A minibinder against a Pediococcus GNAT family acetyltransferase

The surface that this binder covers is a mostly helical patch on a GNAT family acetyltransferase from Pediococcus. A tyrosine and several aliphatic side chains give the patch a hydrophobic character, and acidic residues lie alongside them. The binder is a helical protein of 63 residues. Every structure and every effect on binding described here comes from computational prediction, and none has been measured.

The target sequence is: MQPTIRPVSAFTPQHYDLLLLADPSLKSIASYLSRSTTFEMVADQRLIGLVVVRPLANQTAEIMNLAITPKFQRQHFASQLLEFVIEHTSTTGVQKLRIMTGSTSFTQLYLYQKFGFRCVKVLTDHFVNSGYYSEPIHENNLRLRDAIVFERGLLSD

The starting binder sequence is: MSFEAKVAKSALQSGSERMRKAVLKEFGSEEEILEFIKENIPDGELVAELERQARKFVRELAQ

Predicted structure:
């Protein structure tokens, strides 16, 4: 299967479902989606995954959402999307790439560090106090409370 | 149409259980969902069937 990664111009129910899989808050997604570029990964007309990238100040971009459709998980597609974003943002003058994930998101914690991201900040009780998450979130049999912010430098020419 | 209105309409028409739960959580009640839909979706698109589906959706999640 040779997937294609391309910008999304029109969101479908499958895109919304996938966005909510990674970030279970409509309010949160609404806060960034229109200010971001979304790339989809597709093969054989199937949506494999998506990634949402938002430009920030100071030549920084942030990955706001990264999700793989459940049936395609654990097949290295998240790695391919992350590699694409690193390469893509490097060519656009961005010097730093940021991503935030839950402290209970063990697979994501491993993935980001594998690709050279380093922890730079903890947002204590982000999933409790941000106003975006009205109900407790459980992940890996743990109550998700804190977010960990990671950053990676990007080398331009 | 706002992003939230687009997702709410999509969830009622053909969305997943995840989408429908997210809509309910955002609005908190059947009445709030219906009010939001009426305010953000043109009148020609707010049909009795969408209202019926919204009420059914809320009842199913309460079970």
């Amino acid at each position: 299967m040779q997937p294609t990664i391309r910008p999304v111009s029109a969101f479908t129910p499958q895109h919304y479902d996938l966005l909510l899989l990674a970030d279970p808050s409509l309010k949160s997604i609404a806060s960034y989606l229109s200010r971001s570029t979304t790339f989809e990964m597709v093969a054989d007309q199937r949506l494999i995954g998506l990634v949402v990238v938002r430009p920030l100040a100071n030549q920084t971009a942030e990955i706001m959402n990264l999700a793989i459709t459940p049936k395609f998980q654990r097949q290295h597609f998240a790695s391919q999307l992350l590699e694409f974003v690193i390469e893509h943002t490097s060519t656009t003058g961005v010097q730093k790439l940021r991503i935030m994930t839950g402290s209970t998101s063990f697979t994501q914690l491993y993935l980001y560090q594998k690709f050279g991201f380093r922890c730079v900040k903890v947002l204590t009780d982000h999933f409790v106090n941000s106003g975006y998450y009205s109900e407790p979130i459980h992940e890996n049999n743990l109550r998700l409370r804190d977010a960990i912010v990671f950053e990676r430098g990007l080398l331009s020419d | 149409m706002s992003f939230e209105a687009k997702v709410a309409k999509s969830a009622l028409q053909s969305g997943s259980e995840r989408m429908r739960k997210a809509v309910l959580k955002e609005f908190g009640s059947e009445e709030e969902i219906l009010e939001f839909i009426k305010e953000n979706i043109p009148d020609g698109e707010l049909v009795a069937e969408l209202e019926r589906q919204a009420r059914k959706f809320v009842r199913e999640l309460a079970q």

In the starting model, the binder's first helix presents Phe3, Val7 and Ser10 to target Tyr16. Ser16, in the following loop, forms a hydrogen bond to target Asp17, and the second helix adds contacts through Arg18, Met19, Ala22 and Lys25. Each trial mutates the current lead, meaning the best binder so far, and is compared with it.

Trial 1, p.Phe3Tyr, ranks lower than the starting design. Binder Phe3 rests against target Tyr16, Leu26, Ile29, Ala30 and Leu33, a largely nonpolar group. Tyrosine keeps the ring but adds a hydroxyl that may lack room or a partner there. This is an inference, since the variant cannot be placed reliably on the target.

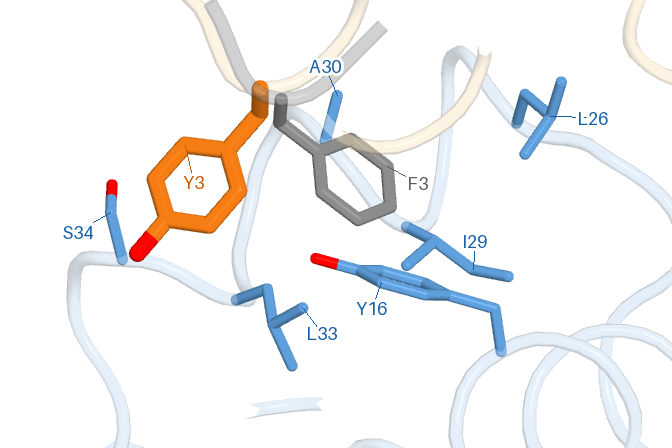
Binder p.Phe3Tyr near target Tyr16, Leu26, Ile29 and Leu33, with the old side chain gray, the new one orange and target residues blue. Throughout, dashed lines are the polar contacts of just the one model drawn; some don't hold up in repeat predictions, and the text doesn't count them.

Trial 2, p.Ser14Thr + p.Ala22Leu, is predicted to be harmful. Binder Ser14 is a loop residue that only grazes target Pro13, whereas Ala22 sits against target Leu20 and Leu26. A leucine might overfill the space that a methyl group occupies, but there is no dependable model of this complex, and the two mutations cannot be judged separately.

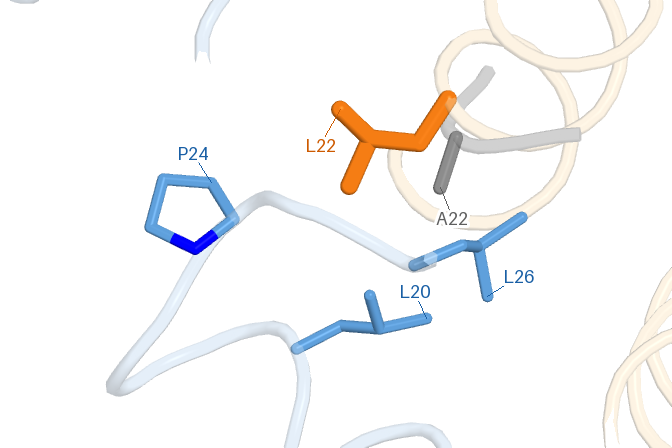
Binder p.Ala22Leu with target Leu20, Pro24 and Leu26.

With p.Phe3Lys in trial 3, the modelled interface deteriorates. The aromatic ring that lay among the target's hydrophobic side chains gives way to a flexible, charged chain, and the binder's placement becomes uncertain. Removing water from a charge is costly, and this nonpolar site probably offers little in return.

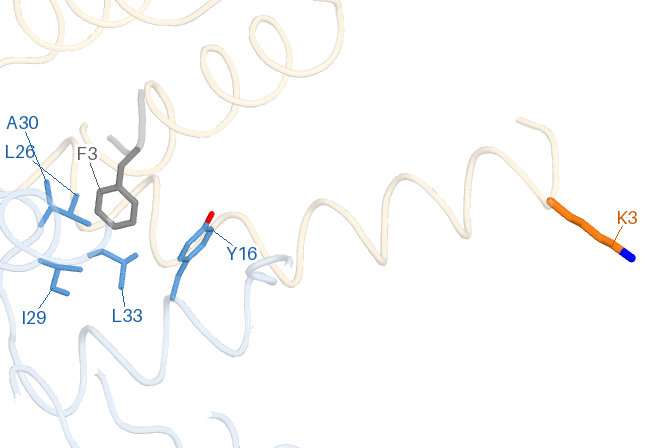
Binder p.Phe3Lys, laid onto the earlier design's pose, with target Tyr16, Leu26, Ile29, Ala30 and Leu33.

In trial 4, p.Arg18Tyr + p.Val23Ile ranks lower. Binder Arg18 forms a salt bridge with target Asp17 and lies along Leu20 and Leu21, while binder Val23, on the same helix, just brushes target Leu26. Tyrosine cannot supply the positive charge, which is a plausible cause, although the larger isoleucine may contribute and no trustworthy arrangement emerges to inspect.

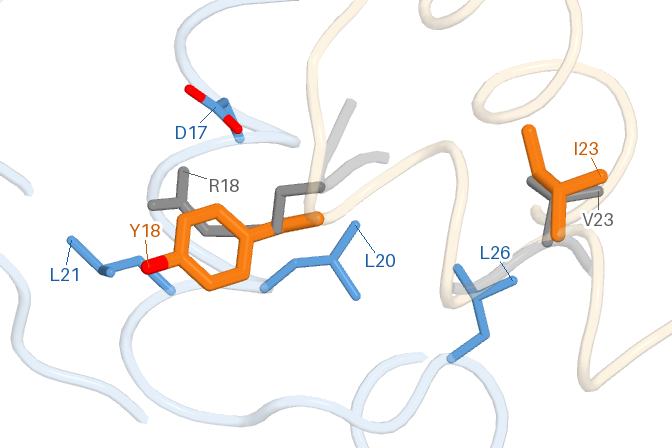
Binder p.Arg18Tyr + p.Val23Ile with target Asp17, Leu20, Leu21 and Leu26.

Trial 5, p.Glu4Ile, is predicted to be helpful. Glu4, on the binder's first helix, hardly reaches target Ala30, but isoleucine settles against it. A nonpolar side chain next to binder Phe3 probably extends the hydrophobic contact. Although binder Met19 loses its contact with target Leu20 in this model, the variant becomes the current lead.

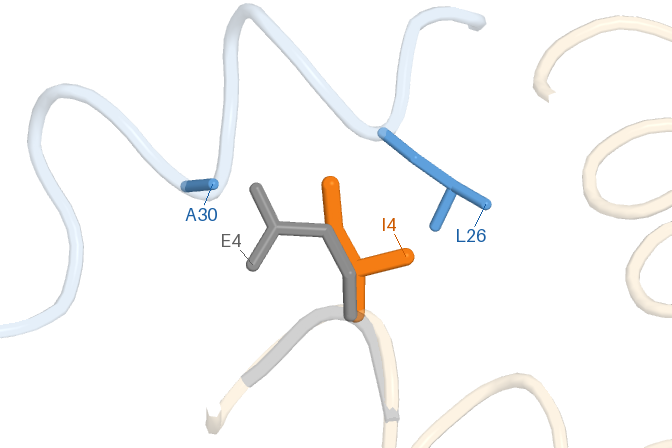
Binder p.Glu4Ile with target Leu26 and Ala30.

Trial 6, p.Val7Leu + p.Ser14Thr, ranks far lower. Binder Val7 fits against target Tyr16 and Leu26, and binder Ser14 is only marginally in touch with target Pro13. The variant has no reliable docking. Leucine's longer reach may disturb a close fit, though the loop mutation is not tested alone and could share the responsibility.

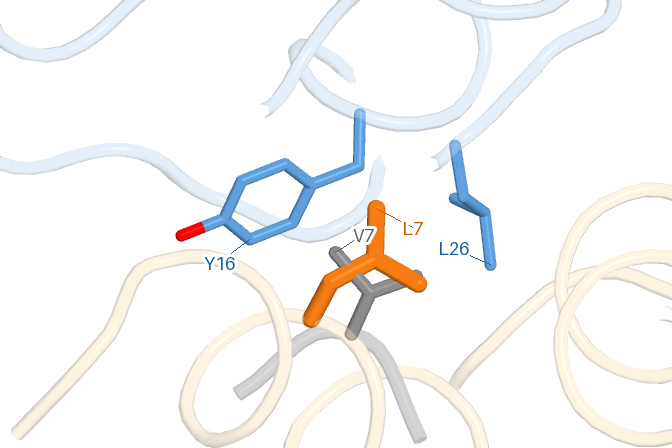
Binder p.Val7Leu with target Tyr16 and Leu26.

In trial 7, p.Met19Lys makes the modelled interface deteriorate sharply. Binder Met19 lies against target Pro13, Tyr16 and Asp17. Lysine might seem a natural partner for that aspartate, yet no convincing complex results. Its charge may be too enclosed at this central position for a nearby acid to compensate.

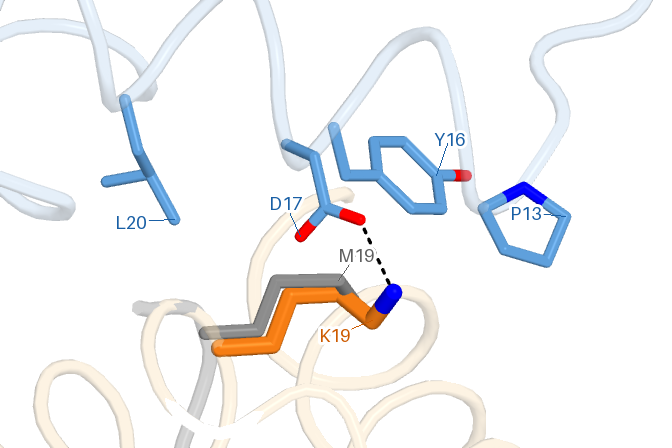
Binder p.Met19Lys with target Pro13, Tyr16, Asp17 and Leu20.

Trial 8, p.Lys25Arg, is predicted to be harmless, leaving the ranking about the same. In the current lead, binder Lys25 skims the target loop residues Pro24, Ser134 and Glu135. Arginine makes fuller contact with Glu135, but this brings no clear advantage and the mutation is not kept.

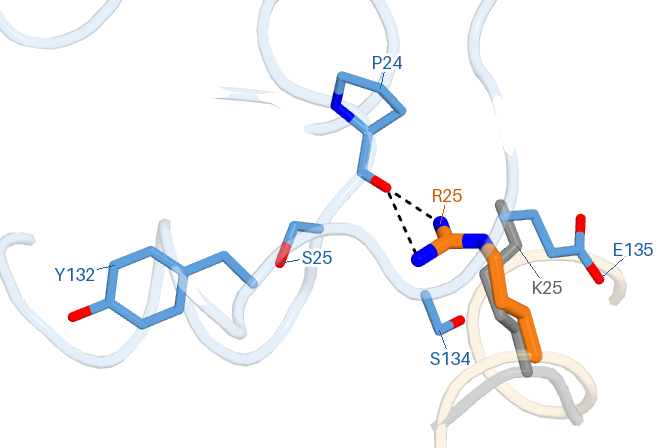
Binder p.Lys25Arg with target Pro24, Ser134 and Glu135.

Trial 9 repeats p.Phe3Tyr, now alongside binder Ile4, and ranks far lower. Phenylalanine has the same hydrophobic neighbours as before, and tyrosine again leaves the binder without a well-defined position. The repetition strengthens the inference that a hydroxyl at the tip of this ring is poorly accommodated.

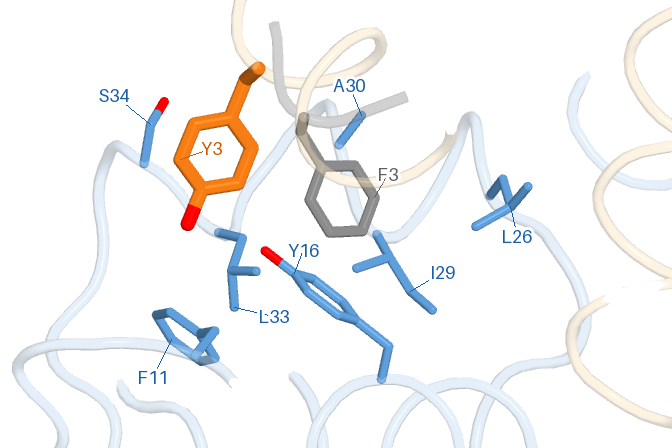
Binder p.Phe3Tyr with target Phe11, Tyr16, Leu26, Ile29 and Leu33.

Trial 10, p.Val7Trp, is predicted to be very harmful. The compact valine against target Tyr16 and Leu26 becomes a bulky indole, and the complex can no longer be modelled with confidence. Both side chains are hydrophobic, so size and shape are the likelier problem.

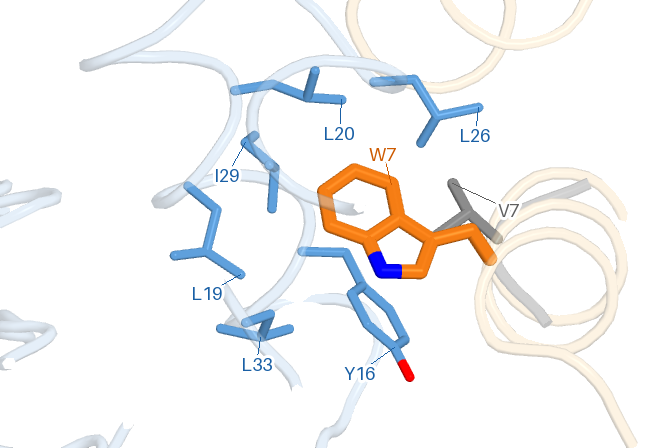
Binder p.Val7Trp with target Tyr16, Leu19, Leu20 and Leu26.

With p.Glu32Ala in trial 11, the design ranks higher and becomes the current lead. Position 32 is on the binder's third helix, where neither residue makes a persistent contact with the target, so contacts do not explain the result. Alanine favors helices and might act through the binder's own fold.

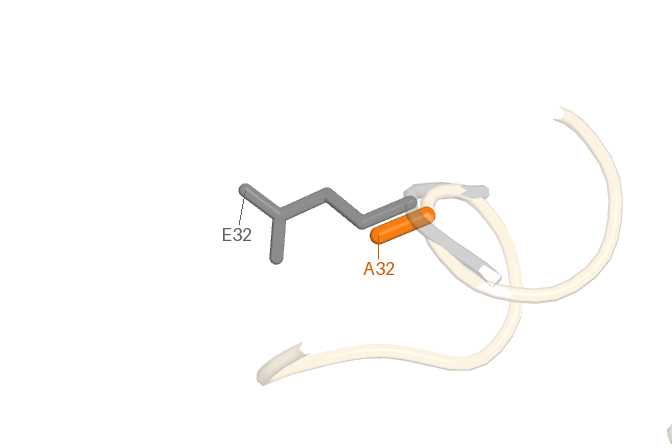
Binder p.Glu32Ala, with no target residue close enough to be drawn.

In trial 12, p.Leu12Phe + p.Lys25Arg, the modelled interface improves. Binder position 12, on the first helix, has no steady target contact before or after. Where Lys25 only grazed target Glu135, Arg25 rests against it and donates a hydrogen bond to the backbone of target Pro24. Binder Ser10 also gains contact with target Pro13, and binder Glu26 a hydrogen bond to the backbone of target Lys27. Arginine alone was neutral in an earlier background, so the gain cannot be assigned to either mutation. Both are carried forward.

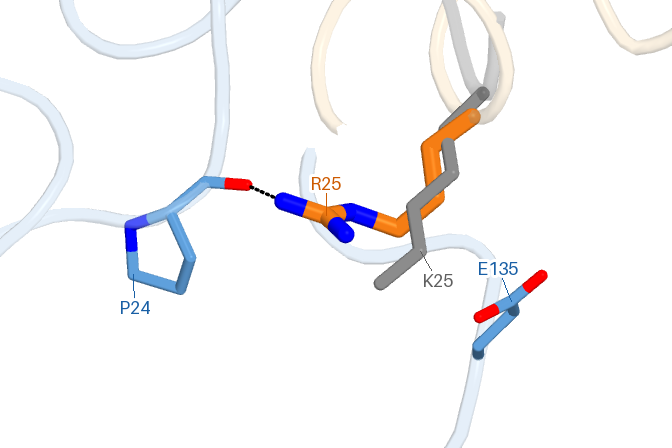
Binder p.Lys25Arg with target Pro24 and Glu135.

Trial 13, p.Arg25Trp, ranks about the same. Tryptophan gives up the hydrogen bond to target Pro24, but lies against Tyr133 and Glu135 and forms one with Ser134. These target loops seem to accept different side chains, with one set of contacts offsetting another. The current lead retains Arg25.

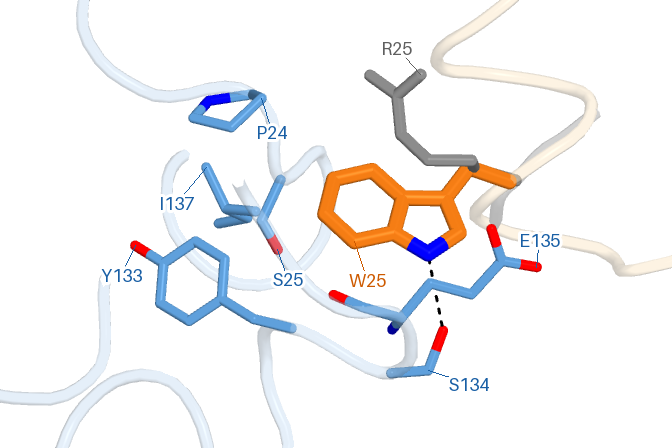
Binder p.Arg25Trp with target Pro24, Tyr133, Ser134 and Glu135.

Trial 14, p.Glu26Asp, is predicted to be harmful. Glu26, on the binder's second helix, lies against target Leu26 and Lys27 and bonds to the Lys27 backbone. Aspartate forms hydrogen bonds to both backbones but stops packing against Lys27, and target Leu26 exchanges its contact with binder Ala22 for one with Val23. The shorter side chain may draw the helix into a poorer fit despite the added hydrogen bond.

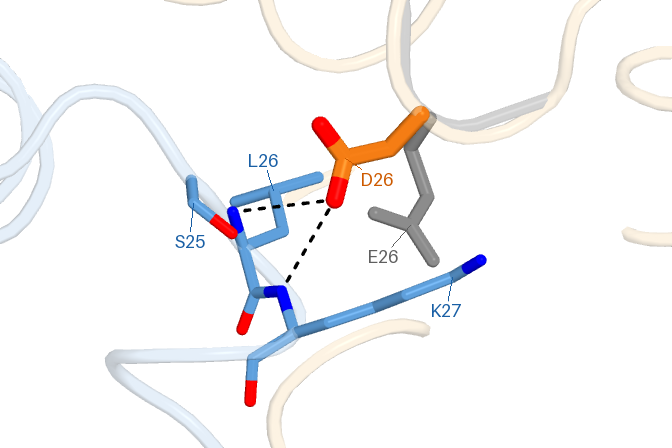
Binder p.Glu26Asp with target Ser25, Leu26 and Lys27.

In trial 15, p.Met19Gln is predicted to be harmless but brings no gain. Glutamine stays against target Tyr16 and Asp17, leaves Leu20, and forms hydrogen bonds with Asp17 and the Pro13 backbone. Meanwhile binder Arg18 loses its salt bridge, and binder Lys6 and Ser10 lose contact with target Tyr16 and Pro13, respectively. Gains and losses appear to cancel, and Met19 stays. Comparison with lysine suggests that this site tolerates polarity better than positive charge.

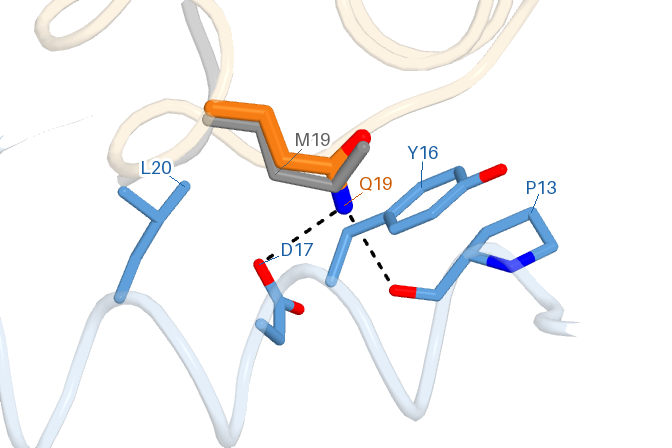
Binder p.Met19Gln with target Pro13, Tyr16, Asp17 and Leu20.

Trial 16, p.Phe3Ile, leaves the ranking essentially unchanged. Isoleucine keeps target Ala30 and Leu33 and adds Ser34, but no longer reaches Tyr16, Leu26 or Ile29. Given the tyrosine and lysine results, nonpolar character seems to matter more here than aromaticity. Phe3 remains in the current lead.

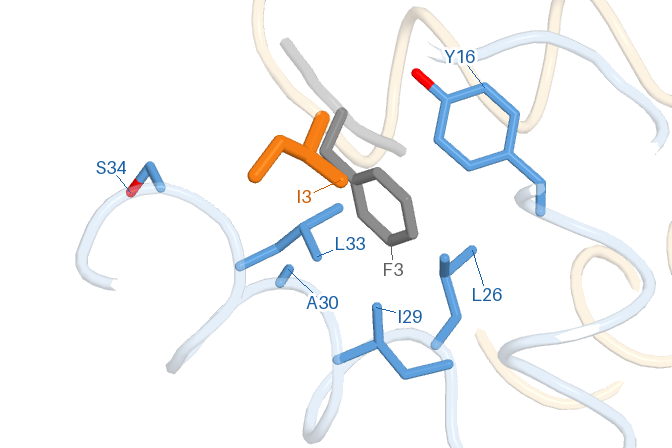
Binder p.Phe3Ile with target Tyr16, Leu26, Ala30, Leu33 and Ser34.

With p.Val7Met + p.Ser10Tyr in trial 17, the modelled interface deteriorates. Methionine keeps valine's partners, target Tyr16 and Leu26, while the new tyrosine touches Tyr16 but loses Pro13. Binder Ile4 and Lys6 also part from target Ala30 and Tyr16, respectively. Added bulk from either mutation may be lifting the first helix away.

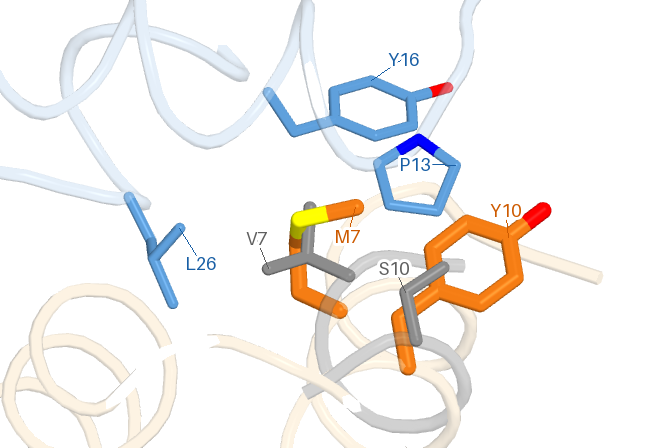
Binder p.Val7Met + p.Ser10Tyr with target Pro13, Tyr16 and Leu26.

Trial 18, p.Phe3Ile + p.Arg18Lys, ranks far lower. Isoleucine makes the same contacts as in trial 16, but lysine loses the salt bridge and scarcely reaches target Asp17, Leu20 and Leu21. Binder Lys6, Ser10 and Ala22 each lose a contact too. Since p.Phe3Ile alone was neutral, the result points to p.Arg18Lys, by itself or in combination. Arginine's reach and broad guanidinium group probably matter beyond its charge.

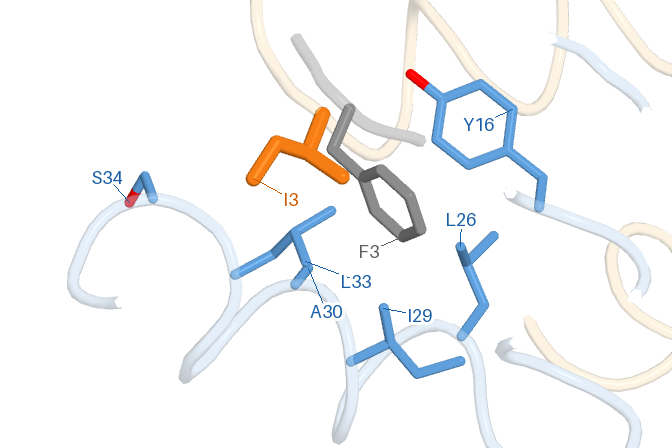
Binder p.Phe3Ile with target Tyr16, Leu26, Ile29, Ala30, Leu33 and Ser34.

Trial 19, p.Glu26Ile, is predicted to be strongly harmful. Isoleucine still lies against target Leu26 and Lys27, but its side chain cannot form the backbone hydrogen bond. Binder Arg25 gains a salt bridge with target Glu135, while binder Ile4, Lys6 and Arg18 each lose a packing contact. Together with the aspartate result, this suggests a need for both a hydrogen bond acceptor and glutamate's length.

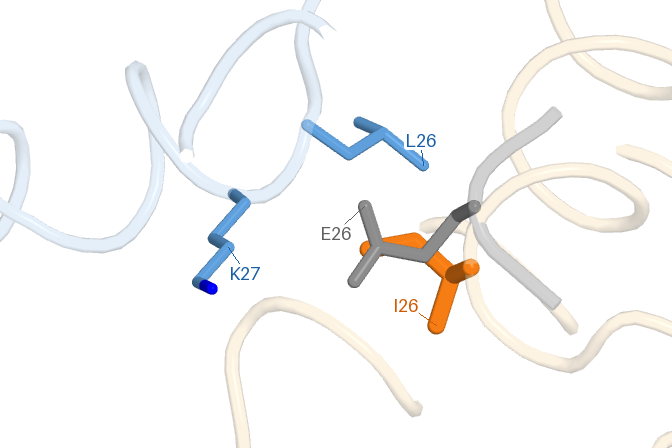
Binder p.Glu26Ile with target Leu26 and Lys27.

The best design overall is the one from trial 12, carrying p.Glu4Ile + p.Leu12Phe + p.Lys25Arg + p.Glu32Ala. It ranks far higher than the start, and its interface is predicted with confidence.

Its sequence is: MSFIAKVAKSAFQSGSERMRKAVLREFGSEEAILEFIKENIPDGELVAELERQARKFVRELAQ

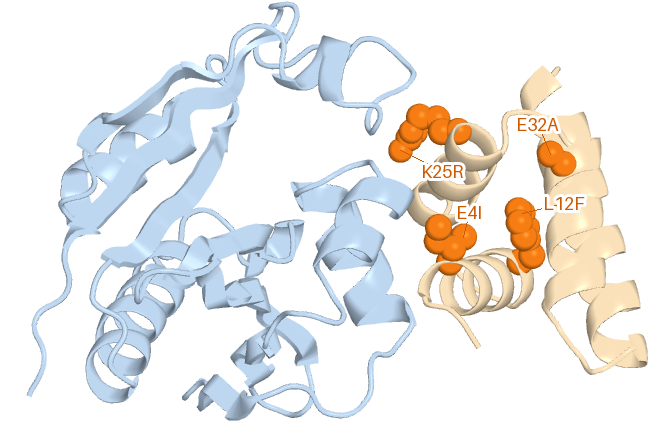
The whole final complex, with the target pale blue, the binder pale orange and side chains that differ from the start as orange spheres.

The predictions favor a binder that covers the hydrophobic patch around target Tyr16 and Leu26 with side chains of closely matched size. On the binder this means phenylalanine at position 3, with isoleucine tolerated as a single change, isoleucine at 4 and a compact valine at 7. Small residues at 10 and 22 also seem preferable, though that evidence comes from paired mutations. Position 19 accepts uncharged methionine or glutamine.

Around this core, the models favor binder Arg18 paired with target Asp17, and binder Glu26 reaching the backbone of target Lys27. Binder position 25 is more permissive, and alanine at 32 is predicted to help without steady target contact. The changes to avoid are a hydroxyl on the ring at 3, lysine at 3 or 19, extra bulk at 7, and the loss of Arg18 or Glu26, even to a residue of the same charge.